A lysine on a loop of the target, a KaiC-like domain-containing protein from unclassified Thermoplasmata, is the landmark of this site: the starting nanobody surrounds it with polar and acidic side chains. Every structure here is a model, and every reported effect on binding comes from calculation, not experiment.

The target sequence is: MTSAEDLFYYQSTLILMPSIEYNNVITQLPKKLSEKKICYVTLNKTKASLIDLFNKAEINTENIVFIDAITKSISQVENTKNCYLVSSPQALTELSIVITEVLQQKFDYLIFDLLTTLMIYQREEEPVIRFISNIVNKIKTSDCKGIFYILNIKKHEALIEESFMVMDKILDSKYITLQEVTQ

The starting nanobody sequence is: QVQLVESGGGLAKPGGSLRLSCVATGTGFIMLLVGWYRQAPGKDRELVAEIRPNGDINYADSVKGRFTISRDDAKNAVYLQMSDLKSEDTAVYYCNIEILSLEEDLNAIFEYWGQGTRVTVSS

Structure prediction before any mutation:
């Protein structure tokens, strides 16, 4: 296991993980990006839940701007500082527009947490794949690197395979959670 | 720990009705995507019906107008009301639920399958 610059050398990286490793990955990966400016797109956990988790893991959240596409779908909330709200994970056009606008602020990384949620909310796979391709292309035109989480759930194997075709690099989550070997 | 408990299968006559039930046991989760699948002898498992978190329902063409899926999130339950049953509906029916675990150490989406309940439609 090497530095974040080595792991995320490519413009887009897909992190494939089993469900049981999700909580570990989402806390370990941001630790490798300490002090980097991050645009965090969340479709699985609310921003409030992530902040609580990151604080417990001693991750500094001051450099993170959130795009939260889940909180409005489950509760009554208003926009907050450093958080842009999207109606639901189903609202792909709204989400794409918000990502484009927020990326104008210049970030080192975009983290997409997680692609699996798109299929839970979308009836058809094609709009989801087209959305993913669009976001990857936006990242290529910016000075930003994209990190995309996906769960290894067999029912969603088609999404996993199509995501492989769009990304520059695929990493097994074990490369995020392994300790570095020192000489 | 989540377990799925299925019930309501059995023998029916053509034109008859059955109601399948699936209850996800345990606490500390919410249901996201819920559905019913079936597998007839010698065939692949196929989707029958599913309900997404936003309430969108998808039915297989072969069951539209005859089957109704519903969910009760307070009881962590999923139901399939089968009406106007046909011999081609004979299969093992499986409940499938994707949940969001709210437990601090898990906090992830998990997929569960029921053990299956047999439905036989014969004259």
């Amino acid at each position: 296991m090497t530095s974040a610059e080595d792991l995320f050398y490519y413009q887009s990286t897909l992190i494939l993980m089993p469900s049981i490793e999700y909580n570990n990955v989402i806390t370990q990966l941001p630790k490798k990006l300490s002090e980097k400016k991050i645009c965090y797109v969340t479709l699985n956990k609310t921003k409030a839940s992530l902040i609580d988790l990151f604080n417990k893991a001693e991750i500094n959240t001051e450099n993170i701007v959130f795009i939260d596409a889940i909180t409005k779908s489950i509760s009554q909330v208003e926009n907050t500082k450093n958080c842009y709200l999207v109606s639901s994970p189903q609202a792909l056009t709204e989400l794409s527009i918000v990502i484009t606008e927020v990326l104008q602020q210049k970030f080192d990384y975009l983290i997409f947490d997680l692609l699996t949620t798109l299929m839970i909310y979308q009836r058809e796979e094609e709009p989801v794949i087209r959305f993913i391709s669009n976001i990857v292309n936006k990242i290529k035109t910016s000075d930003c690197k994209g990190i995309f989480y996906i769960l290894n759930i067999k029912k969603h194997e088609a999404l996993i395979e199509e995501s492989f075709m769009v990304m520059d690099k695929i990493l097994d989550s074990k490369y995020i959670t392994l300790q570095e070997v020192t000489q | 720990q989540v377990q799925l408990v299925e019930s309501g299968g059995g023998l029916a006559k053509p034109g008859g009705s059955l109601r399948l039930s699936c209850v996800a046991t345990g606490t500390g989760f919410i249901m996201l995507l819920v559905g019913w699948y079936r597998q007839a002898p010698g065939k692949d498992r196929e989707l029958v019906a599913e309900i997404r978190p936003n309430g969108d329902i998808n039915y297989a063409d072969s069951v539209k107008g005859r089957f109704t899926i519903s969910r009760d999130d307070a009881k962590n339950a999923v139901y399939l009301q089968m009406s106007d049953l046909k011999s081609e509906d004979t299969a093992v029916y499986y409940c499938n639920i994707e949940i969001l675990s709210l437990e601090e150490d898990l906090n992830a989406i998990f997929e569960y399958w029921g053990q299956g309940t047999r439905v036989t439609v014969s004259s």

Residues are numbered sequentially along each chain, not by an antibody scheme. The lysine is target K155, contacted by binder Y37, E50, N96 and E98. Nearby, the binder's CDR1 and CDR2 loops lie against the target helix carrying I120 and Y121, while CDR3 reaches target S19, I20, Y22 and K45. Each round makes one or more swaps in the binder and is compared with the baseline, the best design so far.

## Round 1: E104P

With E104P, the nanobody is predicted to bind more tightly. The CDR3 glutamate gives up a salt bridge to target K56, and the proline makes a backbone hydrogen bond to target N23. Proline restricts backbone motion, so a steadier loop may be worth more than the ion pair. The swap joins the baseline.

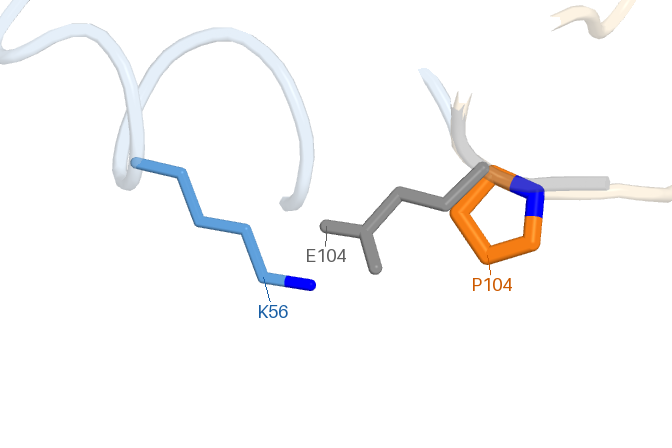
E104P is shown near target K56, with the old side chain in gray, the new one in orange and target residues in blue. Only one of the repeated predictions is pictured each time, with dashes for its possible hydrogen bonds; some don't hold up in repeat predictions, and the text doesn't count them.

## Round 2: P53F+D56Q+D105N

P53F+D56Q+D105N is predicted to bind far more weakly. In the baseline, CDR2's P53 rests against target I120 and Y121, binder D56 grazes target R123, and CDR3's D105 hydrogen-bonds through its backbone to target N23. The variant has no reliable docked position, so there are no new contacts to read. Crowding by phenylalanine is plausible, but the swaps cannot be separated.

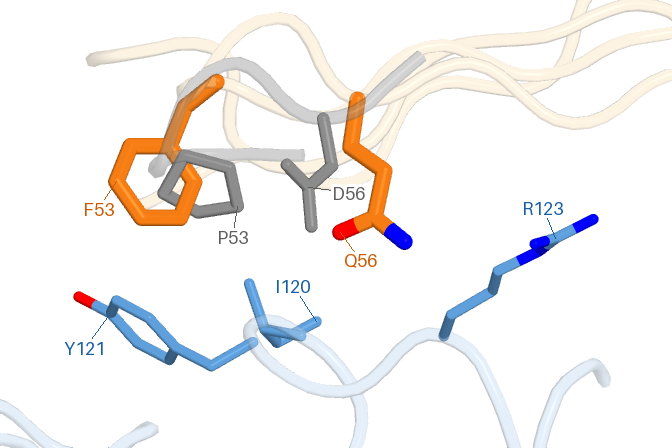
P53F and D56Q are shown with target I120, Y121 and R123.

## Round 3: I57V

I57V gives a design predicted to bind more weakly. Either side chain at this CDR2 position only brushes target R123. Elsewhere, binder Y37 and E98 lose their polar bonds to target K155, though packing on that lysine increases and binder E111 bonds to the backbone of target K154. The local contacts do not explain the result.

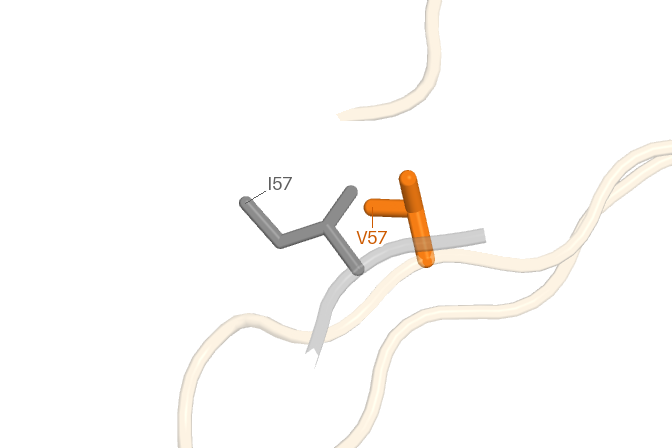
I57V is shown alone, with no target residue close enough to draw.

## Round 4: P53W+N54Q+A108M

The combination P53W+N54Q+A108M is predicted to bind much more weakly. It enlarges the proline beside target I120 and Y121, the CDR2 asparagine that hydrogen-bonds to target Q90, and the CDR3 alanine against target Y22. No dependable complex emerges. The added bulk may not fit, although no single swap can be blamed.

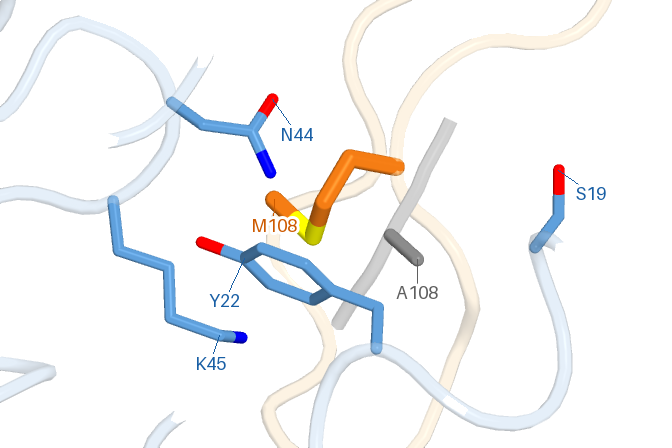
A108M is shown with target S19, Y22, N44 and K45.

## Round 5: I57D+E98D+F110D

I57D+E98D+F110D leaves predicted binding essentially unchanged. Binder D57 gains a backbone hydrogen bond to target R123. In CDR3, D98 preserves the bonds to target K155 and H156 and touches target I120, while D110 hydrogen-bonds to target S19 but gives up phenylalanine's contact with target I20. Binder Y37 also loses its bond to the lysine. Gains and losses may cancel, and the baseline stands.

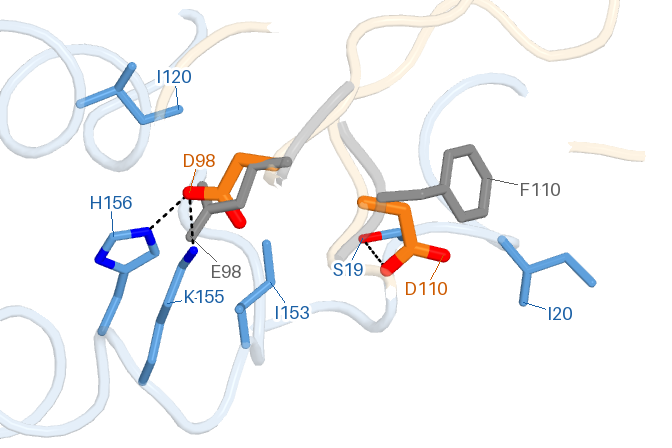
E98D and F110D are shown with target S19, I20, I120, I153, K155 and H156.

## Round 6: P53L

P53L alone is predicted to bind far more weakly. The proline's fit against target I120 and Y121 gives way to a complex that cannot be placed with confidence. Leucine is also nonpolar, so the position probably needs proline's compactness or its hold on the CDR2 backbone. That could also account for rounds 2 and 4.

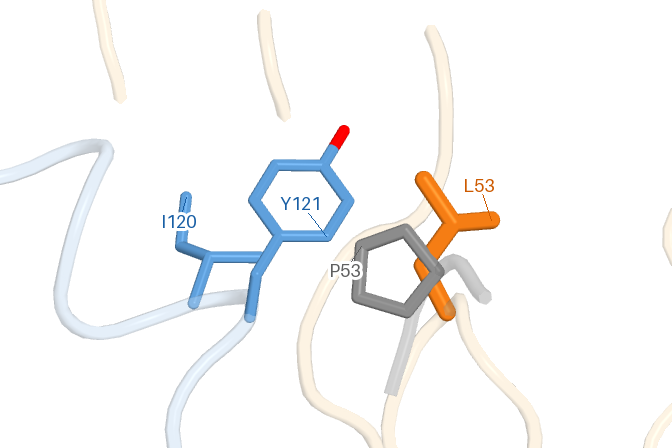
P53L is shown with target I120 and Y121.

## Round 7: F110Y

Carrying F110Y, the binder is predicted to bind more weakly. Tyrosine lies against target S19 and I20 just as phenylalanine does, but its hydroxyl finds no hydrogen bond, and binder P104 loses its bond to target N23. The extra group may nudge CDR3 out of place.

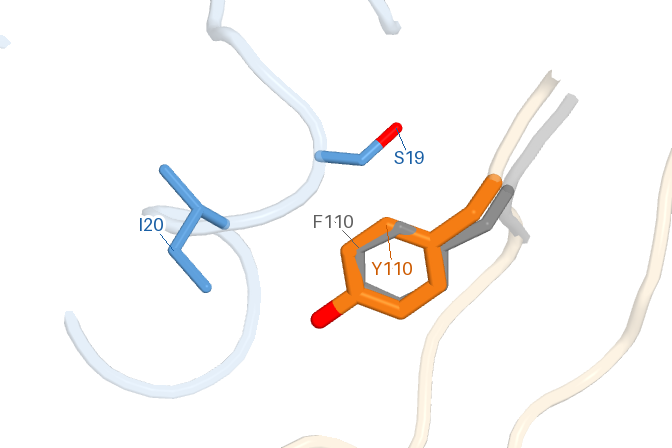
F110Y is shown with target S19 and I20.

## Round 8: E98Q

E98Q is predicted to bind more weakly than the baseline. Glutamine retains the hydrogen bond and packing with target H156 but, being neutral, cannot form a salt bridge with target K155. Binder N96 also loses its bond to that lysine, while binder L33 comes to touch it. The swap seems to surrender a charge pair with too little in return.

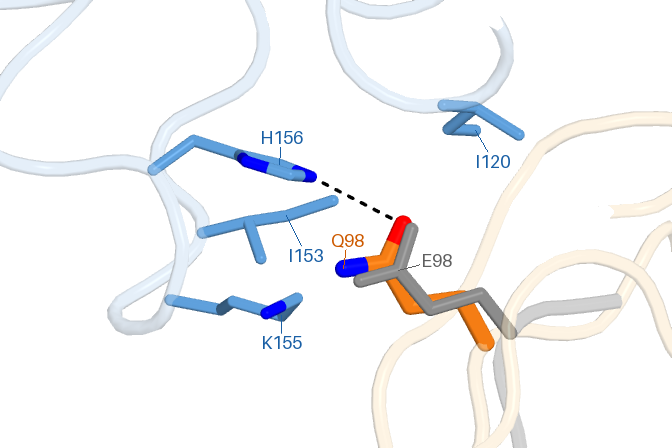
E98Q is shown with target I120, I153, K155 and H156.

## Round 9: L32F+D105R+A108P

With L32F+D105R+A108P, the design is predicted to bind much more weakly. The original residues touch target I120 from CDR1, and target N23 and Y22 from CDR3, whereas the variant's placement is too uncertain to interpret. A larger ring, a reversed charge and a constrained backbone arrive together, and any could be responsible.

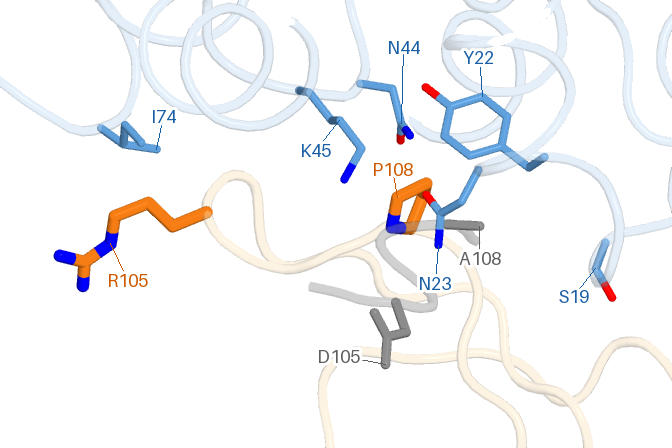
A108P and D105R are shown with target S19, Y22, N23, N44, K45 and I74.

## Round 10: N96Y+P104I+F110I

N96Y+P104I+F110I is predicted to bind far more weakly. These CDR3 swaps replace a hydrogen-bond partner of target K155, the proline bonded to target N23, and the ring against target S19 and I20. The model settles on no convincing arrangement, so the individual costs remain unknown.

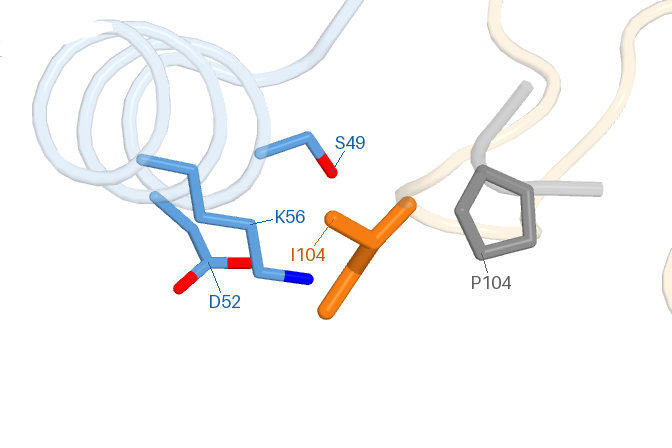
P104I is shown with target S49, D52 and K56.

## Round 11: E98L

The E98L variant is predicted to bind more tightly. It loses the salt bridge to target K155 and the hydrogen bond to target H156, and instead nestles against target I120, I153 and K155. A lysine has a hydrocarbon stem beneath its charged tip, so these residues can form a nonpolar surface. Leucine probably repays the lost charge by covering it, as glutamine could not.

Binder E111 also gains contacts with target K154, while binder P104 loses its bond to target N23, which is evidently dispensable. E98L is carried forward.

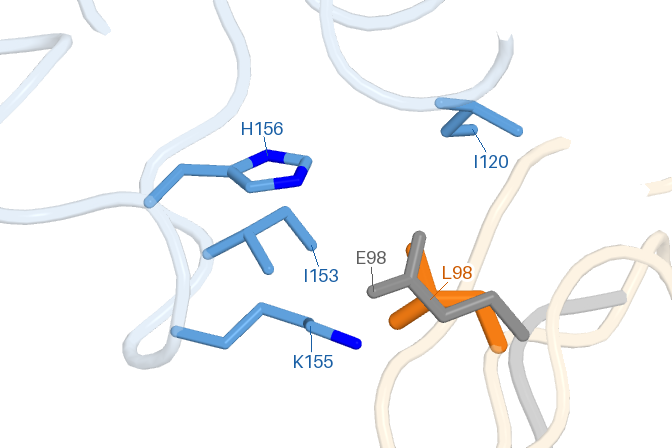
E98L is shown with target I120, I153, K155 and H156.

## Round 12: L98D

After L98D, the nanobody is predicted to bind more weakly. Aspartate restores the polar bonds to target K155 and H156 but forfeits leucine's packing, and binder E50 loses its own salt bridge to the lysine. The acids may compete for the same charge, which supports a nonpolar residue here.

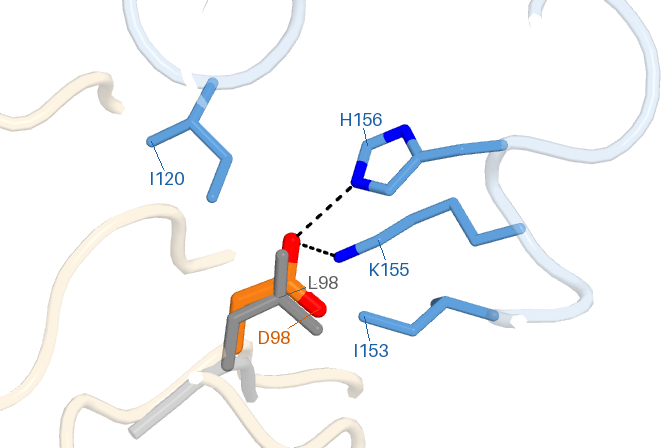
L98D is shown with target I120, I153, K155 and H156.

## Round 13: R52D+N58Y+N107E

R52D+N58Y+N107E is predicted to bind more tightly. In CDR2, binder R52 had hydrogen-bonded to the target backbone at I120 and Q122, whereas the aspartate scarcely reaches I120. Binder Y58 rests on target R123, as the asparagine did. In CDR3, E107 upgrades a hydrogen bond with target K45 to a salt bridge and adds a backbone bond to target N23, which binder L106 loses.

Removing a positive charge near target R123 and placing a negative one beside target K45 could both help, but the credit cannot be divided. All three swaps enter the baseline.

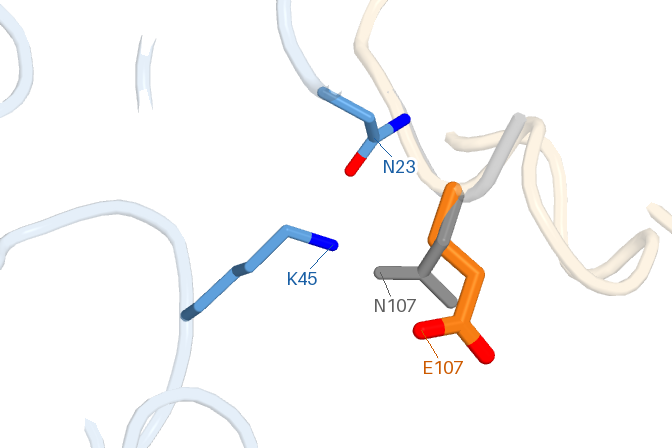
N107E is shown with target N23 and K45.

## Round 14: Y58L

Y58L is predicted to bind about as tightly as the baseline. Leucine takes over the contact with target R123, which binder D52 now also touches. An aromatic ring appears unnecessary here, but with nothing gained, tyrosine stays.

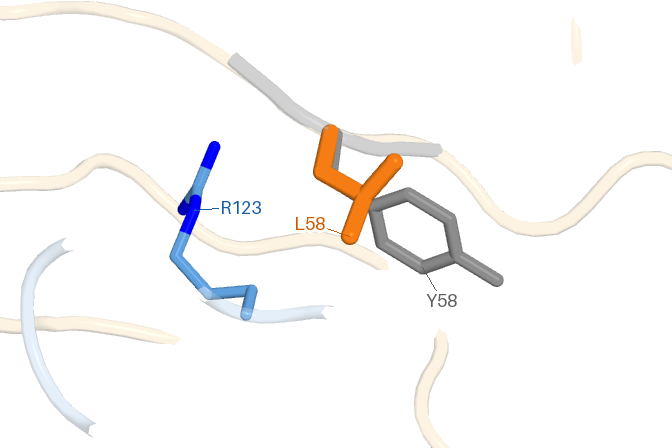
Y58L is shown with target R123.

## Round 15: E50Y

With E50Y, the design is predicted to bind far more weakly. This CDR2 glutamate forms a salt bridge with target K155, and the tyrosine variant yields no trustworthy complex. Lost charge pairing, added bulk or both are likely causes.

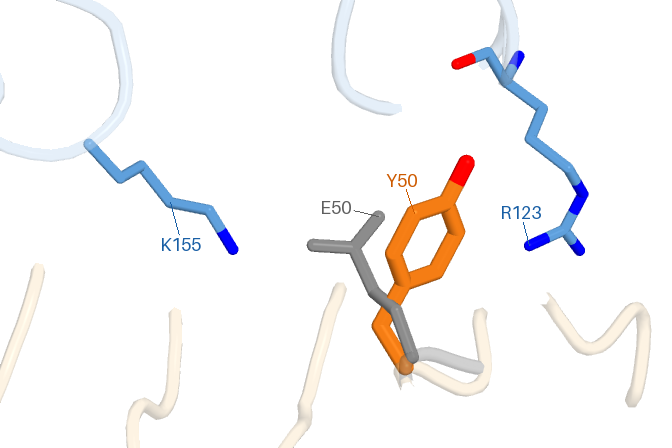
E50Y is shown with target R123 and K155, with the variant laid onto the earlier design's pose.

## Round 16: E107S

E107S produces a binder predicted to bind more weakly. The backbone bonds to target N23 and K45 survive, but the salt bridge to K45 becomes an ordinary hydrogen bond. With the other contacts intact, this suggests that the glutamate's charge is useful.

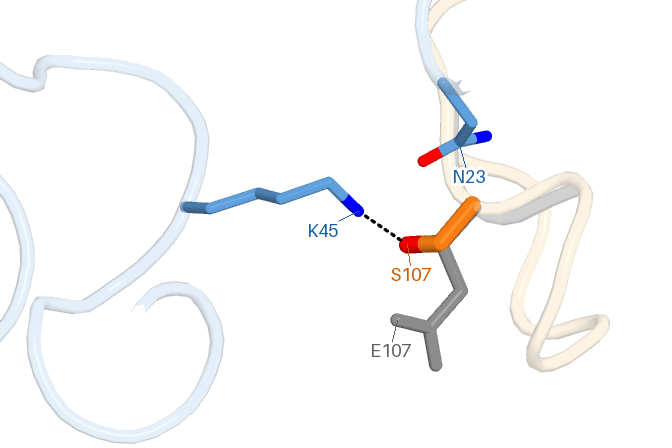
E107S is shown with target N23 and K45.

## Round 17: F110L

The F110L design is predicted to bind much more weakly. Leucine still touches target S19 but no longer reaches I20, and binder E107 loses its backbone bond to target N23. Phenylalanine may help seat CDR3. However, aspartate also misses I20 in round 5 without a net penalty, perhaps because its hydrogen bond or the accompanying swaps compensate.

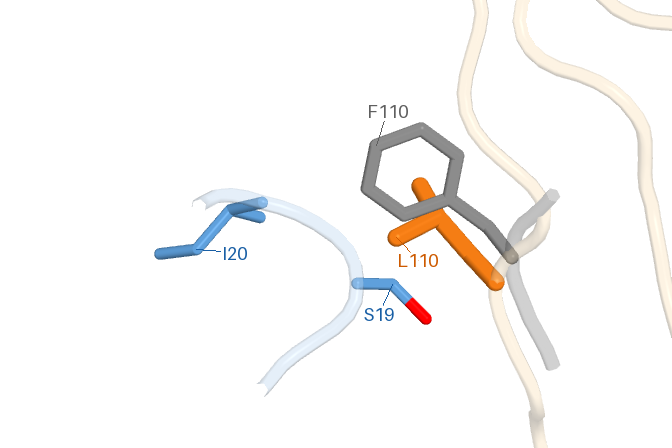
F110L is shown with target S19 and I20.

## What the target wants

The best design is the baseline from round 13, carrying R52D+N58Y+E98L+E104P+N107E. It has a confidently modelled interface and is predicted to bind far more tightly than the starting nanobody.

Its sequence is: QVQLVESGGGLAKPGGSLRLSCVATGTGFIMLLVGWYRQAPGKDRELVAEIDPNGDIYYADSVKGRFTISRDDAKNAVYLQMSDLKSEDTAVYYCNILILSLEPDLEAIFEYWGQGTRVTVSS

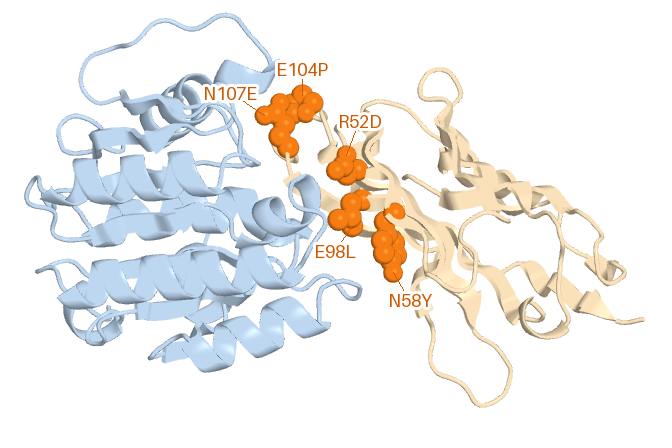
The final complex is shown with the target in pale blue, the binder in pale orange and the side chains that differ from the start as orange spheres.

The predictions favor treating target K155 as both a charge and a nonpolar surface: binder E50 and N96 meet its tip, while leucine at binder position 98 covers its stem and target I120 and I153. They also favor a compact proline at binder 53 against target I120 and Y121, an acid at 107 facing target K45, and proline over glutamate at 104. Phenylalanine at binder 110 suits target S19 and I20 better than tyrosine or leucine, while position 58 accepts either of those against target R123. Binder N54, A108, I109 and E111 also line the interface, though none is tested alone.

The changes to avoid, by these predictions, are larger residues at binder 50 or 53, a polar residue at 98, loss of the charge at 107, and even a small trim at 57. Across this site, the fit of a side chain appears to matter more than simply adding polar bonds.